The FAD assembly factor SdhE from Candidatus Pelagibacteraceae poses a problem of mixed chemistry. At the largely helical site considered here, leucine, valine and methionine side chains lie among lysines and glutamates. A partner must cover the nonpolar surface while leaving each charged group either in water or suitably paired.

The target sequence is: MNNTDFIKKLIFRSSHRGTKEMDLVLGGYFKKNYNTLSDKELVEFEKLLDFSDKILTDYFVMNKTNANVNGFEIVKKIKNYLEGQ

The binder is a nanobody, with the starting sequence: DVQLVESGGGLVQAGGSLRVSCAASGRTSSITAMGWFRQAPGKEREFVAAINNIFESTYYADSVKGRFTISRDSAKNTVYLQMNSLKPEDTAVYYCAARGGKSIIPITPASLYNYWGQGTQVTVSS

The two are predicted to dock like this:
Amino acid sequence: MNNTDFIKKLIFRSSHRGTKEMDLVLGGYFKKNYNTLSDKELVEFEKLLDFSDKILTDYFVMNKTNANVNGFEIVKKIKNYLEGQ
Amino acid sequence: DVQLVESGGGLVQAGGSLRVSCAASGRTSSITAMGWFRQAPGKEREFVAAINNIFESTYYADSVKGRFTISRDSAKNTVYLQMNSLKPEDTAVYYCAARGGKSIIPITPASLYNYWGQGTQVTVSS
């Protein structure tokens, strides 16, 4: 899969989660910022998308702790994006 | 600016129900979320429930999910908290809160709410 196809796939996956909250958090972040991300950060984002909407909603929306989610470096960038909106 | 006034608190026996309401006035068009926090004696203020006006989504603390229902008047100036199957552990001062601004996530930290009511006491006797 070339880089352009990979980005298109991540845009689609992050924007079609089934809740407005997750589309804003994940889709909104990625659409605006994908071109600033390293290859490592793109892979981290892909892995982050593998978490369930329940886990990610609890983490980002309900502000619950989760060590597995918190361990991704890209999560800090997503939180900063949400604070700046 | 925005003013919030709670009403409907009181004394109720365990297993009972109570409805509290919060009327917003002033520059209410700036409000992006409204909700309820509570504070029991000796405890920190904790999130109970909220409505996000942008998504029209409702959110609940795990301790009240399935028992409490938050709703909004169609005119969007008043929110209600219907509290069913009340427990002594629900005894607290219930505060209405509202937030404005662009940031609408996360929904639970009290520090993100700009406007607060005076609180209404809910007491659940065993």

Numbering runs sequentially along each chain and follows no antibody scheme. All structures and effects come from computation, with interfaces scored and nothing measured by experiment.

The starting design meets SdhE mainly through two binding loops, CDR2 and CDR3, while its framework residue Asp62 forms a salt bridge with target Lys64. It serves as the current lead until a mutant surpasses it, and every mutant is built from and compared with the current lead.

The first mutant, P106M/I107W, changes two CDR3 residues that rest on target Val61; Ile107 also shares a backbone hydrogen bond with it. It is far inferior by the score. No reliable binding pose emerges, so new contacts cannot be assigned. Lost proline rigidity or the bulk of tryptophan could disturb this segment.

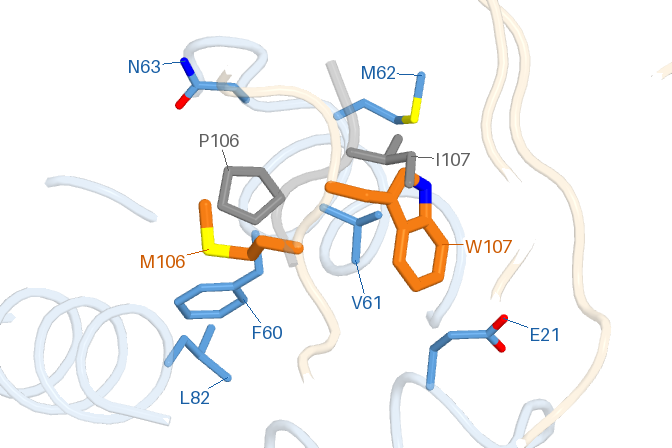
P106M/I107W near target Val61, Met62 and Asn63, with old side chains in gray, new ones in orange and target residues in blue. Only one of the repeated predictions is pictured each time, with dashes for its possible hydrogen bonds; the text counts only contacts that most of the models share.

In K102Y/I107F, aromatic rings replace Lys102, which lies against target Gln85, and Ile107, on target Val61. By the score this mutant is greatly inferior, and its placement is uncertain. A rigid ring may fit poorly beside Val61, though the two effects cannot be separated.

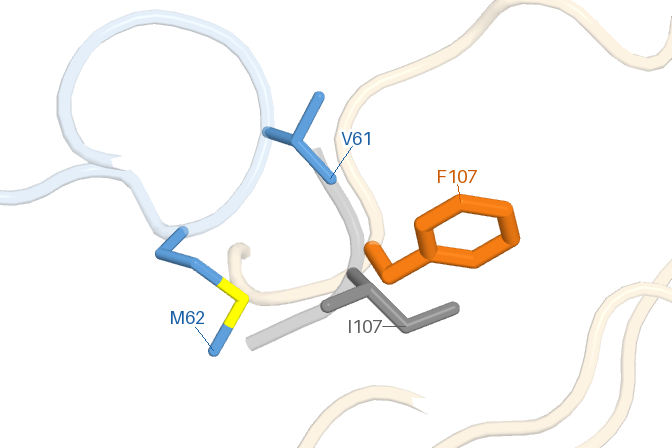
I107F beside target Val61 and Met62.

F55I/Y59S alters CDR2, where Phe55 covers target Lys20, Glu21 and Leu24, and Tyr59 hydrogen-bonds to Glu21 while contacting target Val61 and Met62. The result is far inferior by the score. The complex cannot be modelled dependably, plausibly because two broad rings and a hydrogen-bond donor positioned for Glu21 are gone.

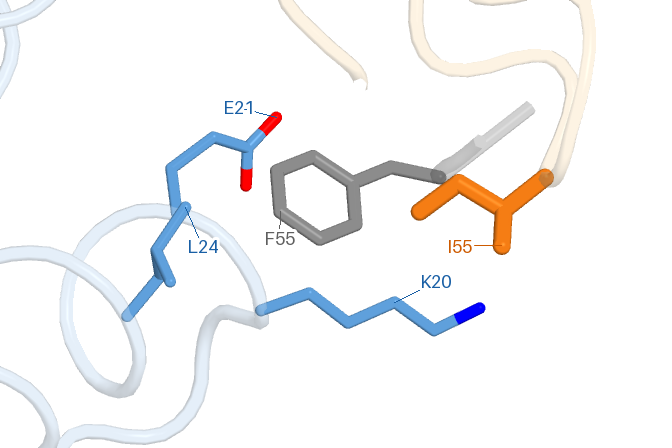
F55I, laid onto the earlier design's pose, with target Lys20, Glu21 and Leu24.

I104L/P109S replaces Ile104, in contact with target Leu24, and Pro109, which only grazes target Asn63. The score marks it as much inferior, and no clear pose is found. These modest contacts hardly explain the loss; removing a proline may change the shape of CDR3.

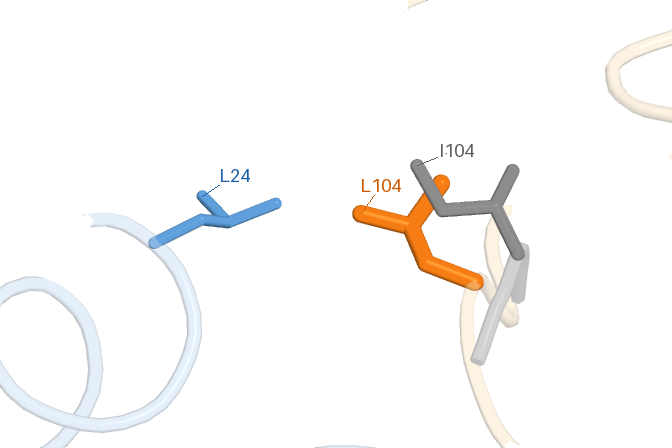
I104L next to target Leu24.

Y59A/P109Y removes the ring spanning target Glu21, Val61 and Met62 and puts one in place of the proline near target Asn63. This pair is far inferior by the score. Its binding geometry is unresolved. Alanine cannot supply the tyrosine's hydrogen bond or surface, and the proline's loss may add to the cost.

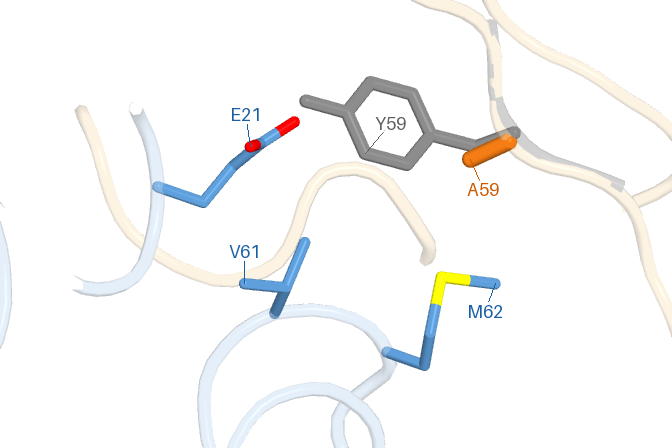
Y59A, superimposed on the earlier design's pose, with target Glu21, Val61 and Met62.

I105T/I107V shortens Ile105, which touches target Glu21, Val25 and Val61, and Ile107, also on Val61. It proves inferior by a wide margin in the score, with no trustworthy pose. Smaller side chains, one of them polar, probably cover the target's valines less well.

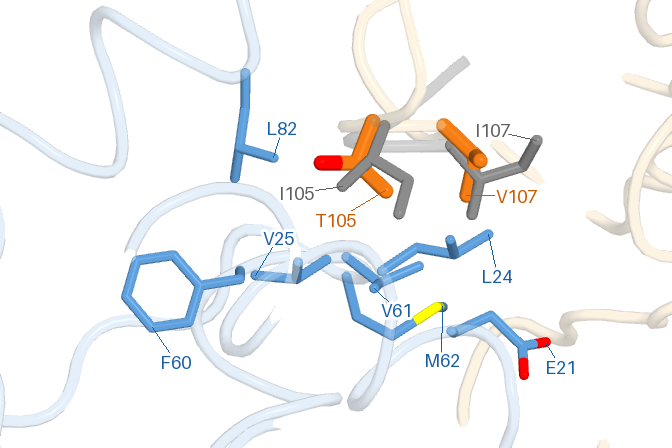
I105T/I107V among target Glu21, Val25, Val61 and Leu82.

In S103E/I104V, the original serine hydrogen-bonds to the backbone of target Leu82 and Gln85, and the isoleucine meets target Leu24. The mutant is inferior by the score. Its contacts are uncertain, but a new carboxylate near target Glu83 might be repelled, and valine offers less nonpolar surface.

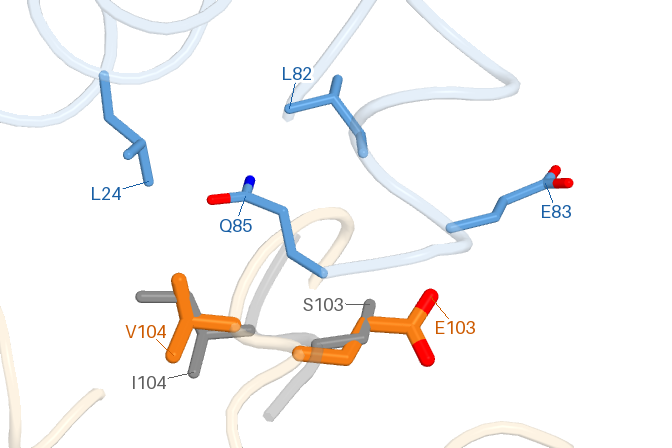
S103E/I104V with target Leu24, Leu82, Glu83 and Gln85.

K102G/P109T removes the side chain resting on target Gln85 and exchanges the proline at the edge of target Asn63. By the score it is far inferior, and the nanobody cannot be placed with confidence. Both substitutions free the backbone, which may make CDR3 costlier to order.

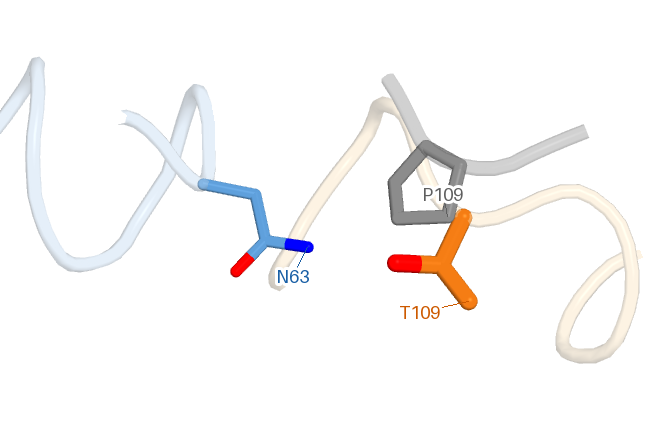
P109T beside target Asn63.

K102G/I107L again removes the lysine next to target Gln85, now with an isomer replacing the isoleucine on target Val61. It is inferior by the score, though less severely than K102G/P109T. The pose is again unreliable. Since both mutants carry Gly102, the comparison suggests that leucine at 107 costs less than threonine at 109.

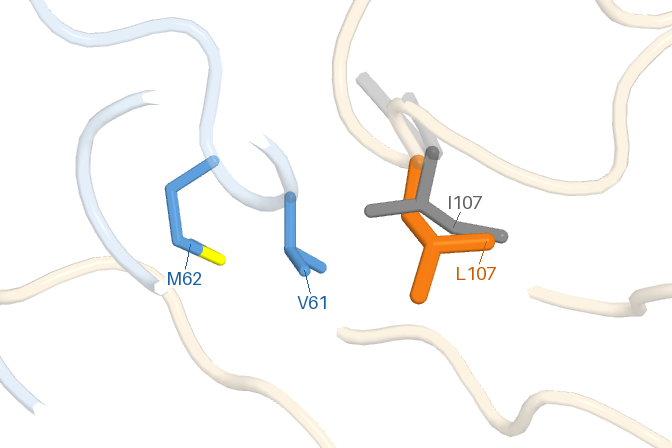
I107L with target Val61 and Met62.

S57P/K102T changes Ser57, a CDR2 hydrogen-bond partner of target Glu21, along with the lysine on target Gln85. The score shows a greatly inferior design, for which no convincing pose appears. Proline lacks the hydroxyl and restricts the backbone, either of which could matter, as could the loss of lysine.

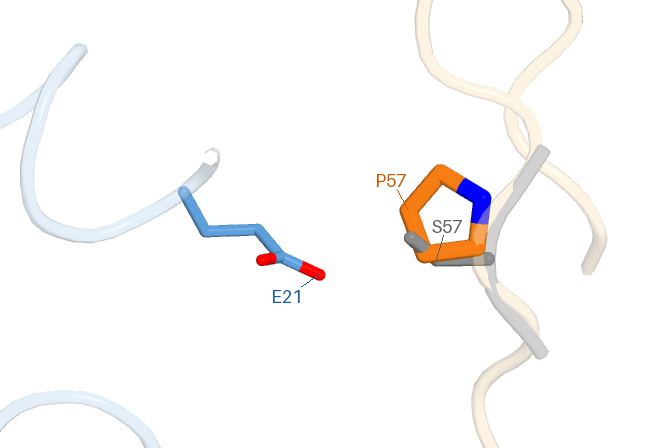
S57P near target Glu21.

N52S/E56R alters two CDR2 residues, Asn52 and Glu56, neither in steady contact with the target. The mutant is superior by the score and becomes the current lead, so both substitutions are carried forward. The new residues also lack steady contacts, but binder Pro106 now rests against target Asn63. Direct contacts at the substituted positions do not explain the gain; an indirect effect of loop shape or charge is possible.

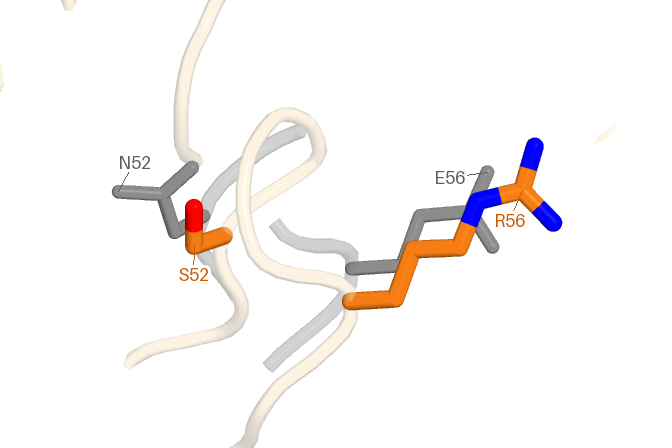
N52S/E56R, with no target residue near enough to be drawn.

F55L/T108W replaces the ring over target Lys20, Glu21 and Leu24, together with Thr108, which contacts target Met62 and hydrogen-bonds to its backbone. Against the current lead it is far inferior by the score, and it has no well-defined pose. Leucine may cover too little surface, while tryptophan is unlikely to reproduce a small hydroxyl's bond.

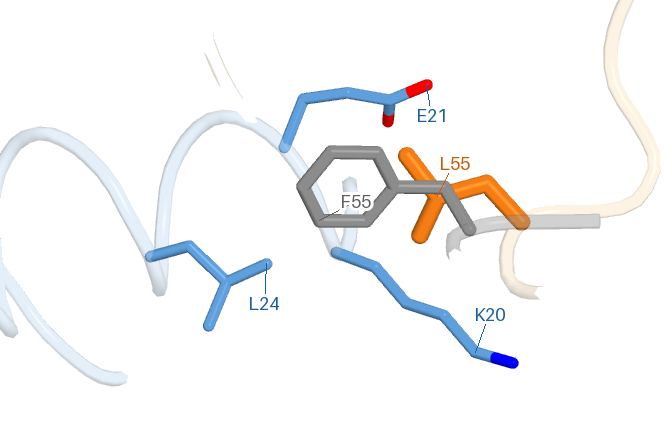
F55L with target Lys20, Glu21 and Leu24.

S103G/I104L acts where, in the current lead, Ser103 shares a backbone hydrogen bond with target Gln85 and Ile104 just brushes target Leu24. By the score it is superior, and it becomes the current lead, retaining N52S/E56R. Gly103 only skims target Leu82, Glu83 and Gln85, and Leu104 lightly touches Leu82 and Gln85. Such faint contacts do not account for the gain; glycine may let the loop settle more comfortably. I104L also appears in the much inferior I104L/P109S, so the accompanying changes evidently matter.

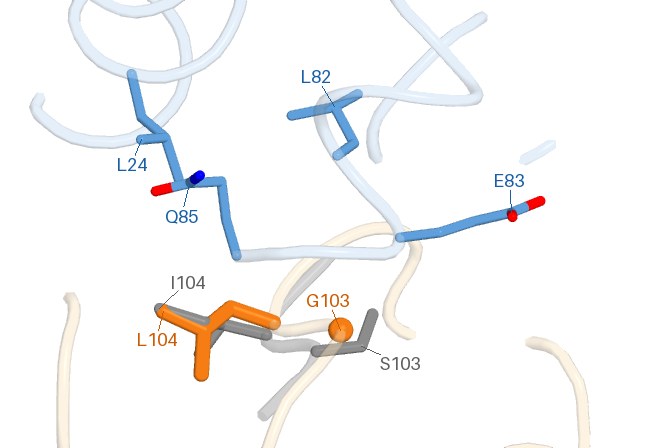
S103G/I104L near target Leu24, Leu82, Glu83 and Gln85.

I105Y/T108M enlarges Ile105, now seated among target Glu21, Val25, Val61 and Leu82, and Thr108, hydrogen-bonded to the backbone of target Met62. The outcome is far inferior by the score. Tyr105 keeps the other partners but loses Leu82, and Met108 touches Met62 without the hydrogen bond. A poorer fit of the ring and the missing hydroxyl at 108 are both plausible causes.

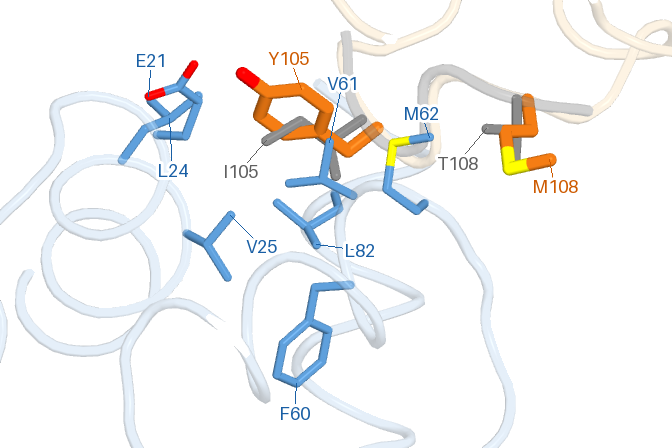
I105Y/T108M among target Glu21, Val25, Val61, Met62 and Leu82.

I54E/F55Y adds a charge at Ile54, which grazes target Lys20, and a hydroxyl to the ring covering target Lys20, Glu21 and Leu24. The score rates it much inferior. Glu54 forms no lasting salt bridge or other target contact, and Tyr55 retains only Leu24. The added polarity may draw this part of CDR2 toward water.

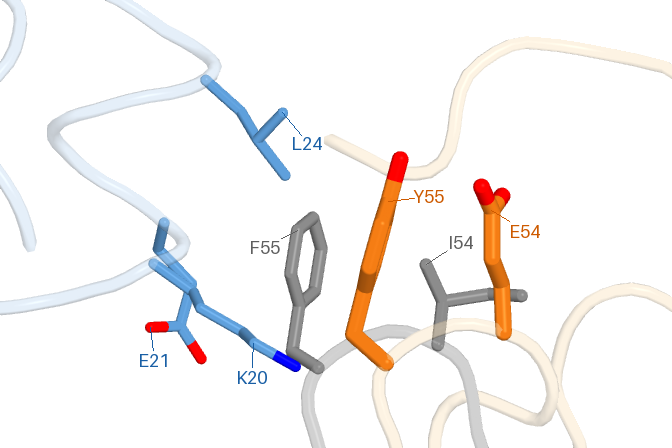
I54E/F55Y beside target Lys20, Glu21 and Leu24.

Y59F/I107V takes the hydroxyl from the tyrosine bonded to target Glu21 and a carbon from the isoleucine on target Val61. This mutant is inferior by the score. Phe59 keeps the ring's packing but loses the hydrogen bond, Val107 preserves both kinds of contact with Val61, and binder framework residue Phe47 reaches target Met62. The lost bond to Glu21 is the likeliest cause, although I107V may contribute.

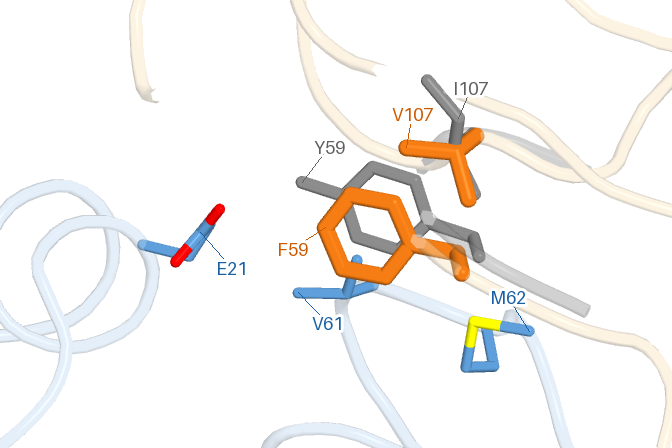
Y59F/I107V with target Glu21, Val61 and Met62.

S57K/L104Y replaces the serine hydrogen-bonded to target Glu21 and the leucine lightly touching target Leu82 and Gln85. By the score, the pair is inferior. Lys57 forms a salt bridge with Glu21, and binder Tyr104 and Lys102 both lean on Gln85, but binder Ile105 loses contact with target Glu21 and Val25. The new interactions seem not to repay the disturbed packing, perhaps because pairing charges also requires stripping away their water.

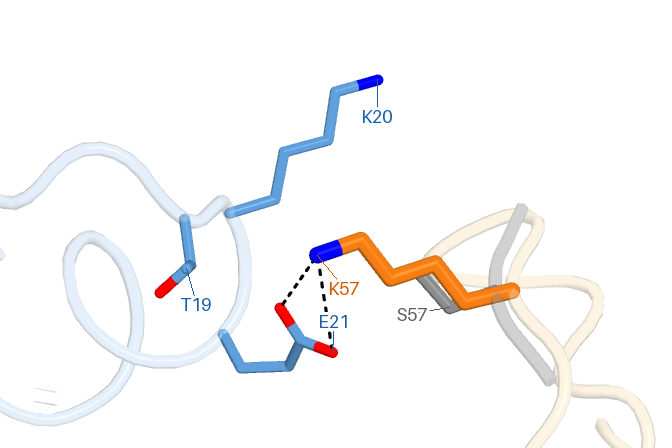
S57K near target Thr19, Lys20 and Glu21.

F55K/L104W puts lysine in place of the ring on target Lys20, Glu21 and Leu24, and tryptophan in place of the leucine near target Leu82 and Gln85. It is far inferior by the score. Lys55 touches only the like-charged Lys20, and Trp104 lies against Glu21. Meanwhile binder Ile105 loses target Glu21, and binder Pro106 loses target Asn63. Both reduced nonpolar cover and crowding by the indole may be responsible.

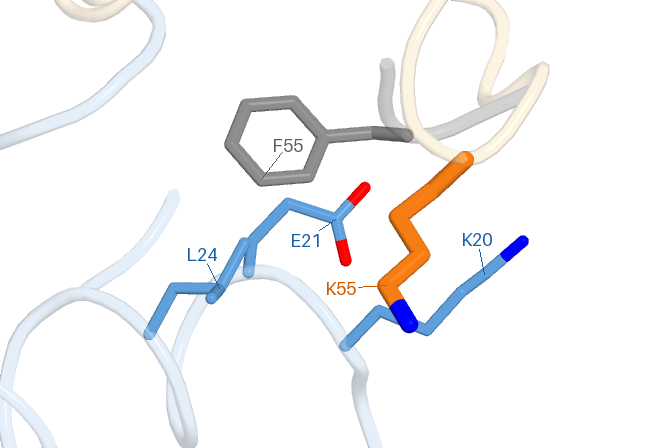
F55K with target Lys20, Glu21 and Leu24.

The best design overall is N52S/E56R/S103G/I104L. It is far superior to the starting design by the score, and its interface is predicted with moderate confidence.

Its sequence is: DVQLVESGGGLVQAGGSLRVSCAASGRTSSITAMGWFRQAPGKEREFVAAISNIFRSTYYADSVKGRFTISRDSAKNTVYLQMNSLKPEDTAVYYCAARGGKGLIPITPASLYNYWGQGTQVTVSS

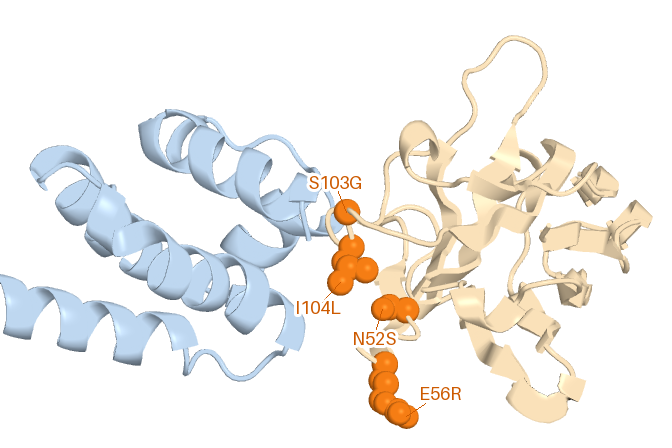
The whole final complex, with the target in pale blue, the binder in pale orange and side chains that differ from the start as orange spheres.

The predictions favor a binder that combines closely fitted nonpolar side chains with neutral hydrogen-bond donors. In CDR2, this means phenylalanine at 55 across target Lys20, Glu21 and Leu24, with serine at 57 and tyrosine at 59 offering hydroxyls to Glu21. In CDR3, it means isoleucine at 105 among target Val25, Val61 and Leu82, proline at 106 and isoleucine at 107 on Val61, and threonine at 108 bonded to the backbone of target Met62. The salt bridge from binder Asp62 to target Lys64 persists, though its contribution is untested.

The predicted gains come from the margins of this interface: serine at 52 with arginine at 56, despite the nearby positive charge of target Lys20, and glycine at 103 with leucine at 104. Because the substitutions come in pairs, preferences at single positions remain inferences. Within that limit, the predictions argue against large aromatics at binder positions 104, 105, 107 and 108, against aliphatic or more polar replacements for Phe55, against removing the hydroxyls at 57, 59 and 108, and against replacing Lys102 or either CDR3 proline.